Target, a ferredoxin from Hyphomonadaceae: MAYRIHIHRRSTHWAKPSEGNITLDEVKALALKYPYLDFVEREERVGIGQCCGGKVCWTDDNILMGFQFAEGQLTADYVDDETVCRALYLAGLLKAKVQGDEGEFYRAGADGVEHYKS

Starting binder, an 84-residue minibinder: MSRETARALARKWVRETKKLLKGETDEGFILFVKLRLLELLDEFLEEAEKSGKSEKELEEELIRYMKENYERIKKEYKELKAKQ

Predicted complex (target, then binder):
Amino acid sequence: MAYRIHIHRRSTHWAKPSEGNITLDEVKALALKYPYLDFVEREERVGIGQCCGGKVCWTDDNILMGFQFAEGQLTADYVDDETVCRALYLAGLLKAKVQGDEGEFYRAGADGVEHYKS
Amino acid sequence: MSRETARALARKWVRETKKLLKGETDEGFILFVKLRLLELLDEFLEEAEKSGKSEKELEEELIRYMKENYERIKKEYKELKAKQ
């Protein structure tokens, strides 16, 4: 059972893209501005079609630890403490929220990562 | 400064952060330090761009800058916990 986290600007990560998008241009601009970030263009396959997308990764990391851009949000499939920390940092840069597959939102608290309900 | 040099410095920064946090078990402290040091990396790279210093000079400065700020960040975290 794969657990994922999402960086988004919506009420919840499964809401329609019309509620709010992180744009591909914004993601590419982050990778240009911050030298420790890479944007790796990747074909995102949907059914028999293909769509443009990519991953945001740290330069020292395996691309599997990156954040896939699709449909106005960033998603990480590999989740550990480091990934959550990086998601919180990226969300701050994007004025976005971090939410897990179970609906919990993440934030940095004095005792570490905290969950909250929106 | 070239983008390649900036990326090398950023990779070293990440590795040095791991060294500073070696043996730490307080999850709140670890998160606080990681986020604060990433913010400081941006500042470090901006000043490095302006400096005209060699990559070797910048690597030595990076280590000193991180160690000094780490001590300050530890004090900030203790103050944060005390207000809890």
């Amino acid at each position: 059972m794969a657990y994922r986290i999402h960086i988004h600007r919506r009420s919840t990560h499964w809401a329609k893209p019309s509620e709010g998008n992180i744009t591909l241009d914004e993601v590419k601009a982050l990778a240009l501005k911050y030298p420790y970030l890479d944007f790796v263009e990747r074909e995102e396959r949907v059914g028999i079609g293909q769509c443009c997308g990519g991953k945001v990764c740290w330069t020292d990391d395996n691309i599997l630890m990156g954040f896939q851009f699709a449909e106005g949000q960033l998603t990480a499939d590999y989740v550990d403490d480091e990934t959550v920390c990086r998601a919180l940092y990226l969300a701050g840069l994007l004025k976005a929220k971090v939410q897990g597959d179970e609906g919990e939102f993440y934030r940095a608290g004095a005792d570490g990562v905290e969950h909250y309900k929106s | 400064m070239s983008r390649e040099t900036a990326r090398a410095l950023a990779r070293k920064w990440v590795r040095e952060t791991k060294k500073l946090l070696k043996g730490e078990t307080d999850e709140g402290f670890i998160l606080f330090v990681k986020l604060r040091l990433l913010e400081l990396l941006d500042e470090f790279l901006e000043e490095a761009e302006k400096s005209g210093k060699s990559e070797k000079e910048l690597e030595e400065e990076l280590i000193r800058y991180m160690k000094e700020n780490y001590e300050r960040i530890k004090k900030e975290y203790k103050e944060l916990k005390a207000k809890q």

Ferredoxins are small iron-sulfur proteins that carry electrons, and the sequence shown may be one domain of a longer protein. Every structure and binding call on this page came from structure prediction; nothing was measured.

The site on the target had three parts. The first was a loop with Tyr34, Pro35 and Tyr36, close to Asp38, Trp58, Thr59 and Asp60. The second was a helix with Asp81, Glu82, Cys85 and Tyr89 along it. The third was a loop from Gly109 to Gly112 that included Asp111. The surface therefore mixed aromatic rings with a good deal of negative charge.

The binder was modelled as three helices. Helix 1 used Arg3 and Arg7 near the target's Pro35 and Asp38. Helix 2 ran a row of leucines past the target's Cys85 and Tyr89, with Asp42 bonded to Tyr36 and Tyr89. Helix 3 reached the 109–112 loop with Tyr77, Leu80 and Lys81. Each mutant below was compared with the parent sequence, meaning the best design so far.

## Trial 1: L80F

The swap was at position 80, near the end of the binder's helix 3, where Leu80 rested against the target's Ala110.

Predicted affinity was higher, and L80F was carried into the parent sequence. Phe80 touched both Gly109 and Ala110, while the binder's Arg7 lost its contact with Thr59. The likely reason is size: a broad aromatic ring can cover more of a loop built from small residues.

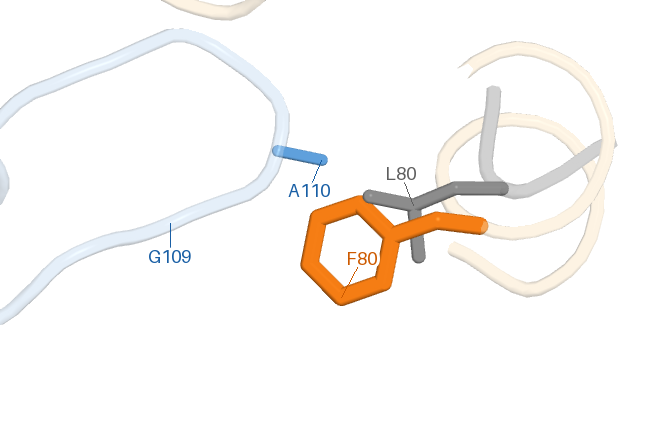
Close-up of L80F, with the old side chain in gray, the new one in orange and the target's Gly109 and Ala110 in blue. Only one of the repeated predictions is pictured each time, with dashes for its possible hydrogen bonds; the text follows the consensus of the predictions, so the two can differ.

## Trial 2: G28D

Gly28 sat near the start of the binder's helix 2, in light contact with the target's Ala110, Asp111 and Gly112. The swap gave it an acidic side chain.

The mutant's predicted affinity was far lower, so the parent sequence stayed as it was. The model could not place Asp28 reliably against the target. A negative charge added close to the target's Asp111 was probably unwelcome, though the extra bulk may have mattered too.

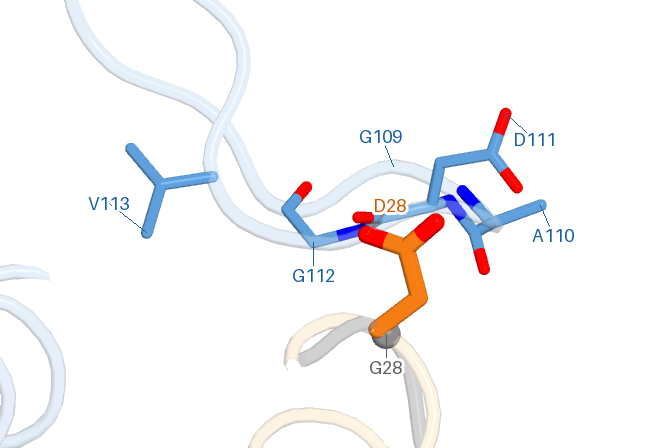
Close-up of G28D, with the variant laid onto the earlier design's pose and the target's Gly109, Ala110, Asp111, Gly112 and Val113 drawn.

## Trial 3: K81I

Lys81, on the binder's helix 3, formed a salt bridge with the target's Asp111. The swap replaced it with a greasy, uncharged residue.

Here too predicted affinity was far lower, and the parent sequence was kept. Ile81 held no lasting contact with the target, although the binder's Arg7 regained Thr59. Isoleucine cannot pair with an acid, so the lost salt bridge is the likely cause.

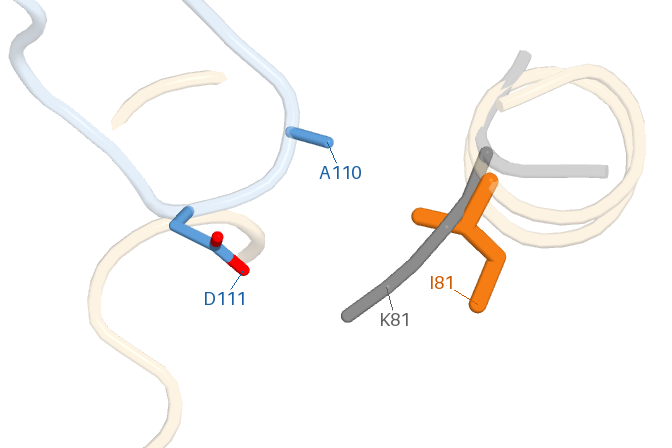
Close-up of K81I, with the target's Ala110 and Asp111 drawn.

## Trial 4: L38I

Leu38 lay midway along the binder's helix 2, against the ring of the target's Tyr89. The swap kept the side chain greasy and changed only its shape.

Predicted affinity came out lower, and the swap was dropped. Ile38 still lay against Tyr89, so the contacts do not explain the drop. A poorer fit of the branched side chain is possible, but only a guess.

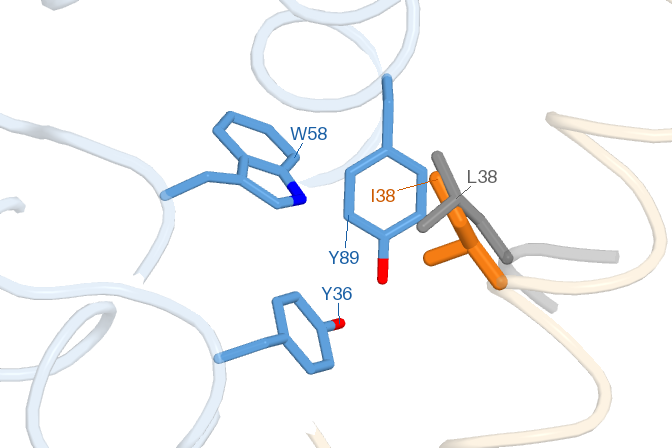
Close-up of L38I, with the target's Tyr36, Trp58 and Tyr89 drawn.

## Trial 5: E27K

Glu27, at the start of the binder's helix 2, sat close to the target's Asp81, with negative charge on both sides. The swap reversed the binder's charge.

This mutant had higher predicted affinity and became the parent sequence. Lys27 made only light contact with Asp81, Asp111 and Gly112. Trading a repulsion for an attraction probably helped, even without a close contact.

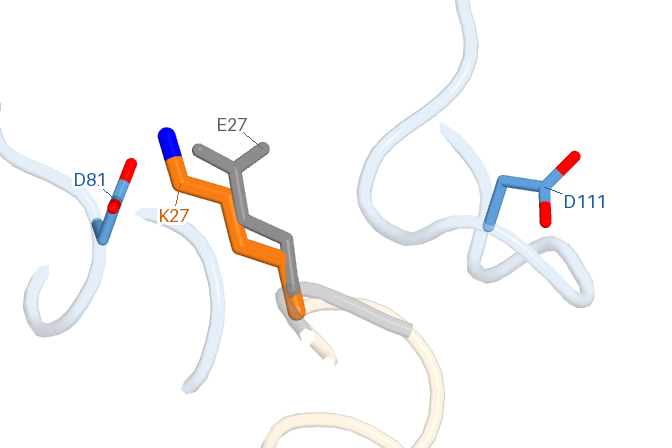
Close-up of E27K, with the target's Asp81 and Asp111 drawn.

## Trial 6: A6V, G28N and D42V

Three swaps were made together. Ala6, on helix 1, touched the target's Pro35. Gly28 lightly met the 109–112 loop. Asp42, on helix 2, touched Tyr34 and Tyr36 and hydrogen-bonded to Tyr36 and Tyr89.

Predicted affinity was far lower, and none of the three was kept. The whole pose shifted. Val6 met Pro35 and Tyr36, Asn28 only grazed Asp111, and Val42 touched Tyr36 and Tyr89 without hydrogen bonds. Elsewhere, the binder's Ala10 lost Tyr36 and Leu31 exchanged Cys85 for Asp81. Valine's inability to replace Asp42's hydrogen bonds may have contributed, but the trial cannot separate the three swaps.

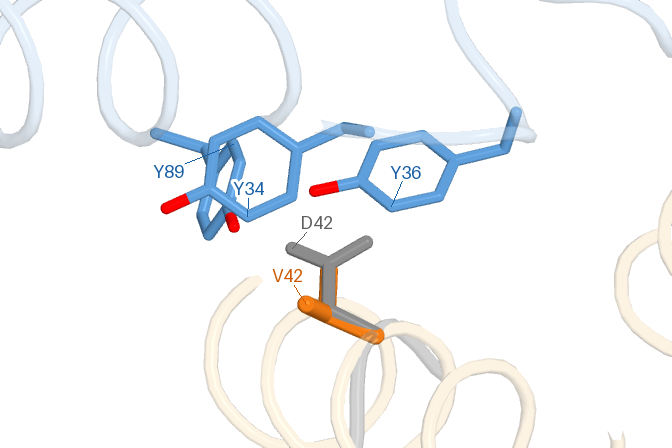
Close-up of D42V, with the old binder laid onto the new pose and the target's Tyr34, Tyr36 and Tyr89 drawn.

## Trial 7: R3M, A6F and D42V

D42V came up again, this time with two swaps on helix 1. Arg3 hydrogen-bonded to the target's backbone at Ala31, Leu32 and Leu37. Ala6 touched Pro35, and Asp42 had the same tyrosine contacts as before.

Again the predicted affinity was far lower, and the parent sequence did not change. None of the three new side chains could be placed with confidence. Methionine and valine cannot make the polar contacts of the arginine and aspartate they replaced, which may account for part of the loss; the share of each swap is unknown.

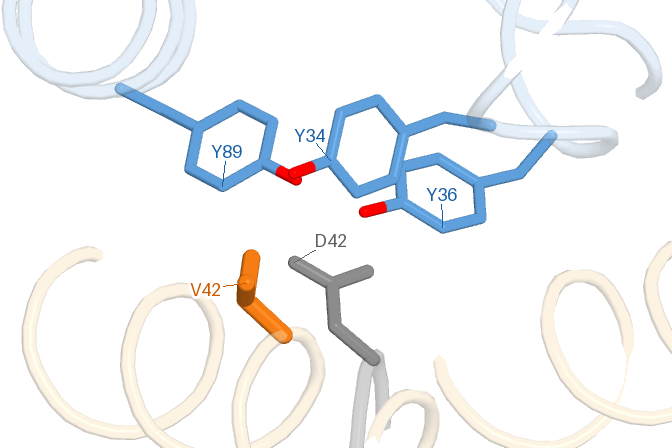
Close-up of D42V, with the target's Tyr34, Tyr36 and Tyr89 drawn.

## Trial 8: V14A, F80V and Q84R

Val14, on helix 1, touched the target's Asp60. Phe80 covered Gly109 and Ala110, and Gln84, in the binder's tail, touched Ala110.

The combination gave lower predicted affinity and was not carried forward. Ala14 and Val80 kept only slight contact with Asp60 and Ala110, and Arg84 had no stable partner. The binder's Asp42 also lost its packing against Tyr36. Smaller side chains at 14 and 80 covered less of the target, a plausible reason, though no single swap can be blamed.

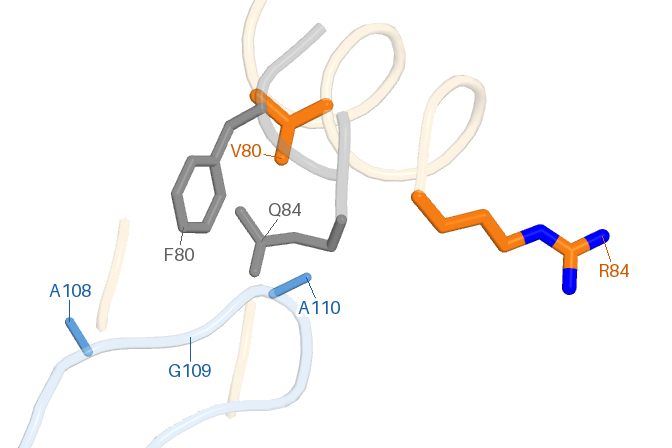
Close-up of F80V and Q84R, with the target's Ala108, Gly109 and Ala110 drawn.

## Trial 9: D26N

Asp26 sat in the binder's loop just before helix 2, lightly touching the target's Ala110. The swap removed its charge and kept its size.

Predicted affinity was higher, and D26N joined the parent sequence. Asn26 touched Ala110 as lightly as before. Elsewhere, Leu38 gained a hydrogen bond from its backbone to Tyr89, and Tyr77 settled against Ala110. The contacts at position 26 do not explain the gain; one less negative charge facing an acidic target may have helped.

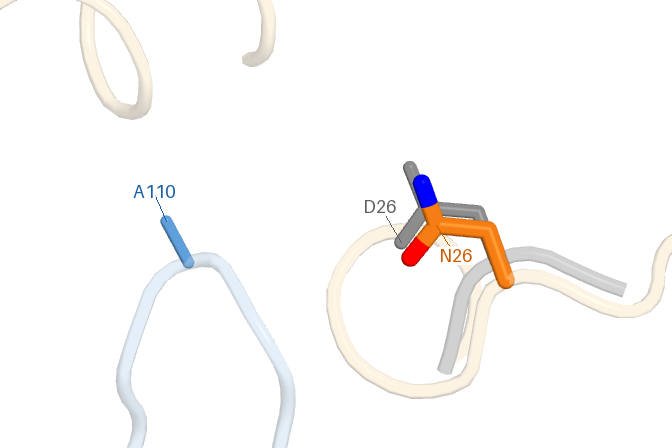
Close-up of D26N, with the target's Ala110 drawn.

## Trial 10: L41F

Leu41, on the binder's helix 2, rested against the target's Tyr36. The swap put a larger aromatic ring there.

The result was lower predicted affinity, so leucine stayed. Phe41 still touched Tyr36, but Leu38 lost its backbone hydrogen bond to Tyr89 and Asp42 lost its packing on Tyr36. The bulkier ring may have disturbed these neighbors.

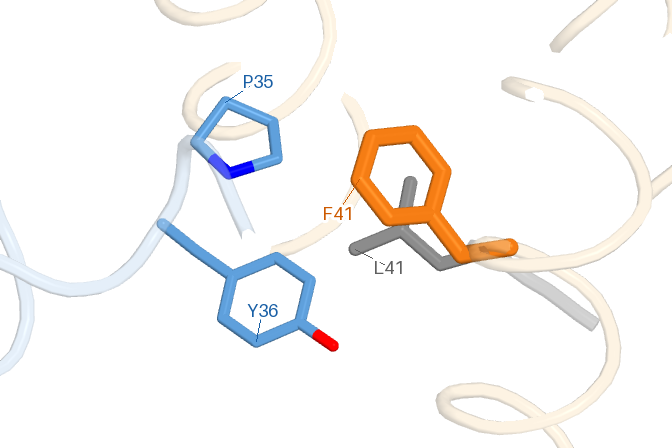
Close-up of L41F, with the target's Pro35 and Tyr36 drawn.

## Trial 11: R7K

Arg7, on helix 1, hydrogen-bonded to the target's Pro35 backbone and to Thr59, and formed a salt bridge with Asp38. The swap kept the positive charge.

Predicted affinity was about the same, and the parent sequence was retained. Lys7 kept the salt bridge and lay against Pro35, but both hydrogen bonds were gone. The preserved charge pairing probably made up for most of that loss.

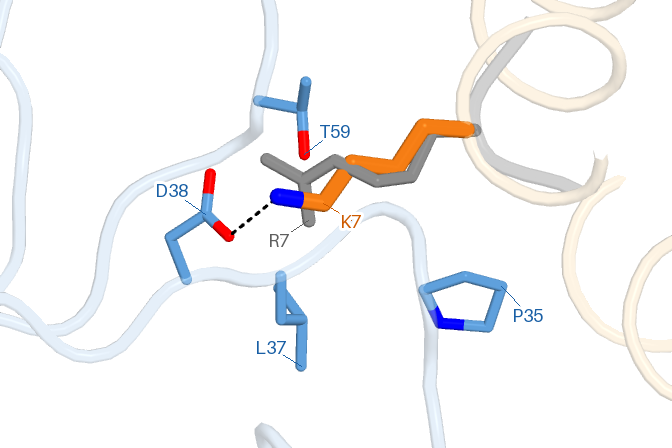
Close-up of R7K, with the target's Pro35, Leu37, Asp38 and Thr59 drawn.

## Trial 12: L38I, D42N and L45F

All three swaps were on the binder's helix 2. Leu38 lay against the target's Tyr89 and bonded to it through its backbone. Asp42 held Tyr34, Tyr36 and Tyr89, and Leu45 touched Pro35 and Tyr36.

Predicted affinity fell, and the swaps were left out. Ile38 touched Tyr36 and Tyr89 but lost the backbone hydrogen bond. Asn42 kept its hydrogen bonds to both tyrosines, and Phe45 kept only Pro35. L38I had lowered predicted affinity by itself in an earlier trial, so it probably contributed here; the other two remain unresolved.

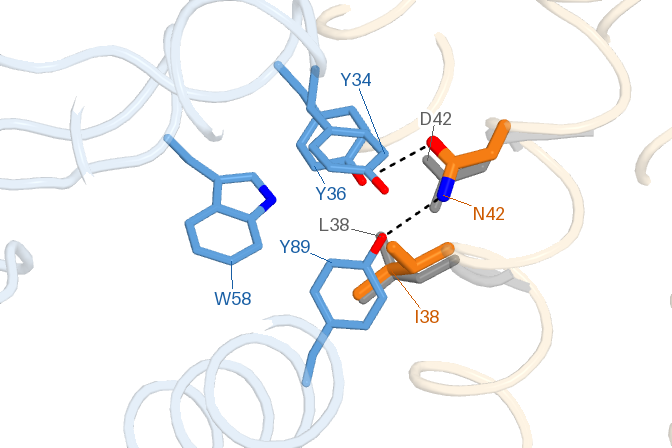
Close-up of D42N and L38I, with the target's Tyr34, Tyr36, Trp58 and Tyr89 drawn.

## Trial 13: A6G, V14F and E55Q

Ala6 touched the target's Pro35 and Val14 lightly met Asp60, both from helix 1. Glu55, on helix 3, had no steady contact with the target.

Together the swaps gave higher predicted affinity, and all three entered the parent sequence. Phe14 reached Tyr36, Trp58 and Asp60, Gly6 only grazed Pro35, and Gln55 stayed clear of the target. Arg3 also gained a salt bridge with Asp38, Arg11 a hydrogen bond to Thr59, and Glu39 a contact with Tyr89. A large aromatic residue beside Tyr36 and Trp58 is the most visible change, but its share of the gain was not isolated.

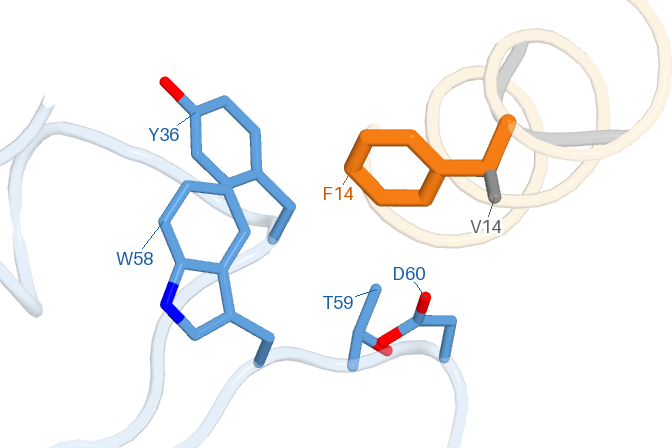
Close-up of V14F, with the target's Tyr36, Trp58, Thr59 and Asp60 drawn.

## Trial 14: K27E, L35R and L38A

These swaps were again on helix 2. Lys27 by now formed a salt bridge with the target's Asp81. Leu35 lay against Cys85 and Tyr89, and Leu38 against Trp58 and Tyr89, with its backbone hydrogen bond to Tyr89.

Predicted affinity was far lower, and the parent sequence stood. Glu27 restored the like charges near Asp81, Arg35 had only slight contact with Tyr89, and Ala38 lost Trp58 while keeping the hydrogen bond. Phe14 also lost Asp60, and Glu39 lost Tyr89. Charge repulsion and lost greasy contact both fit the drop, in unknown proportion.

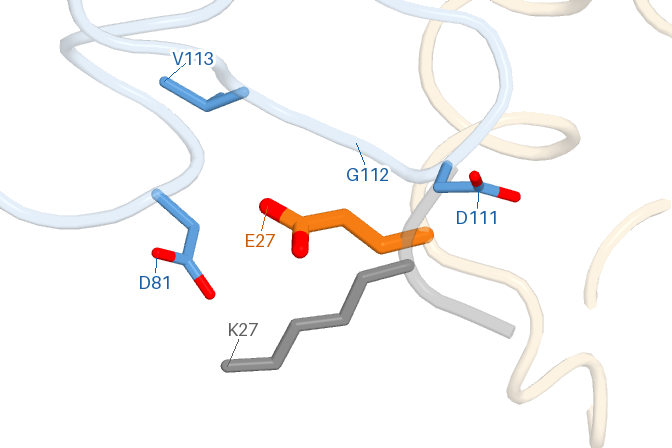
Close-up of K27E, with the target's Asp81, Asp111, Gly112 and Val113 drawn.

## Trial 15: R11Q, D42L and Q84N

Arg11, on helix 1, hydrogen-bonded to the target's Thr59, including its backbone. Asp42 held Tyr34, Tyr36 and Tyr89, and Gln84 touched Ala110.

There was little to separate this mutant from the parent sequence in predicted affinity, and the parent was kept. Gln11 preserved the bonds to Thr59. Leu42 gave up its tyrosine hydrogen bonds and lay against Lys33 and Tyr34, while Asn84 only brushed Ala110. Gains and losses may have offset each other, since new contacts to Arg86 and Leu88 appeared as others to Trp58 and Tyr89 vanished.

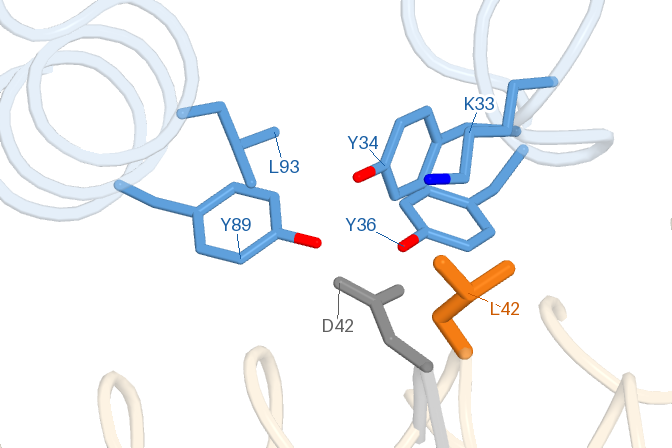
Close-up of D42L, with the target's Lys33, Tyr34, Tyr36, Tyr89 and Leu93 drawn.

## Trial 16: E39D

Glu39, on helix 2, lay against the target's Tyr89. The swap shortened the side chain and kept its charge.

Predicted affinity was essentially unchanged, and the parent sequence stayed in place. The shorter Asp39 had only slight contact with Tyr89, and Asp42 lost its packing on Tyr36 and Tyr89. The contact from position 39 probably contributed little.

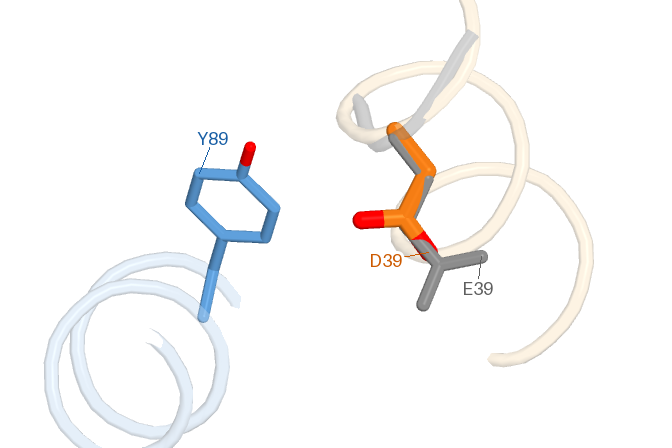
Close-up of E39D, with the target's Tyr89 drawn.

## Trial 17: L31I

Leu31, on helix 2, touched the target's Cys85, Ala108, Gly112 and Val113. The swap exchanged it for a greasy residue of the same size but different shape.

The mutant matched the parent sequence in predicted affinity and was not adopted. Ile31 kept Cys85 and Ala108 but lost Gly112 and Val113. The greasy character that both residues share was probably enough here.

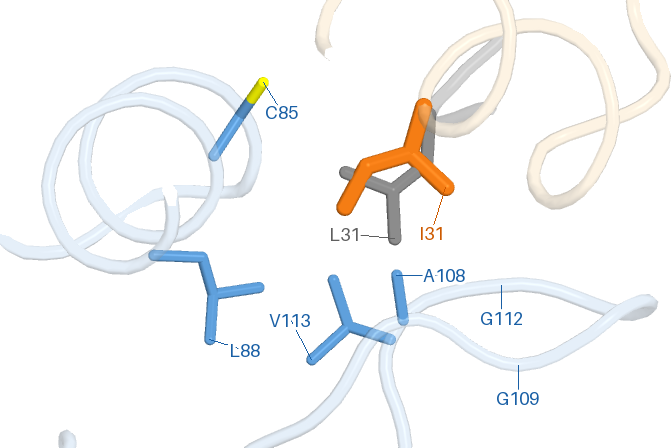
Close-up of L31I, with the target's Cys85, Leu88, Ala108, Gly109, Gly112 and Val113 drawn.

## Final design

The best design was the parent sequence set in trial 13. It carried L80F, E27K, D26N, A6G, V14F and E55Q, and its predicted affinity was far higher than the starting binder's.

Final binder: MSRETGRALARKWFRETKKLLKGETNKGFILFVKLRLLELLDEFLEEAEKSGKSQKELEEELIRYMKENYERIKKEYKEFKAKQ

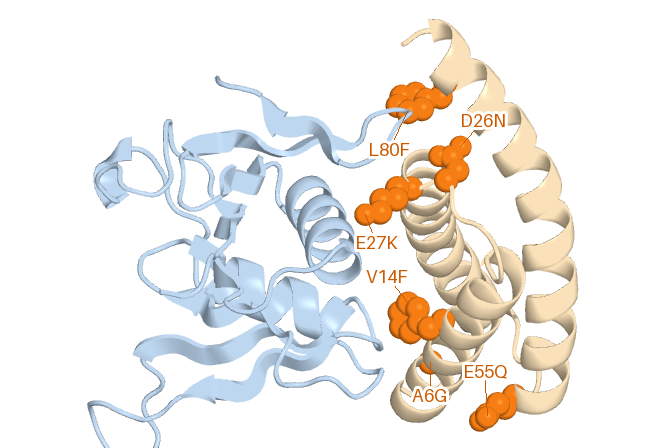
The whole final complex, with the target in pale blue, the binder in pale orange and the side chains that differ from the start as orange spheres.

## What this target wants from a binder

The predictions favored positive charge opposite the target's acids. Lys81 facing Asp111 had the clearest support, since losing it alone was very costly. Lysine beat glutamate at position 27, near Asp81. Position 7, facing Asp38, accepted arginine or lysine. Arg3 made several contacts, but was only tested alongside other swaps. Lys34, which paired with Glu82, was never varied.

Helix 2 favored greasy side chains against Cys85 and Tyr89, and shape mattered at some positions. Leucine was favored over isoleucine at 38 and over phenylalanine at 41, while 31 took leucine or isoleucine equally well. Arginine at 35 appeared only in a poor combination.

Aromatic residues suited two places. Phenylalanine at 80 was favored over leucine against Gly109 and Ala110. Phenylalanine at 14, near Tyr36 and Trp58, came with a gain shared by two other swaps.

Asp42 bonded to two target tyrosines, yet its importance is uncertain: valine appeared in two very poor combinations, but leucine in one that matched the parent sequence.

The predictions advised against new negative charge near Asp81 and Asp111. They also favored keeping Gly28, where aspartate alone was very costly and asparagine appeared only in a very poor combination. Bulk at position 6 is doubtful too, though it was only tried in combinations.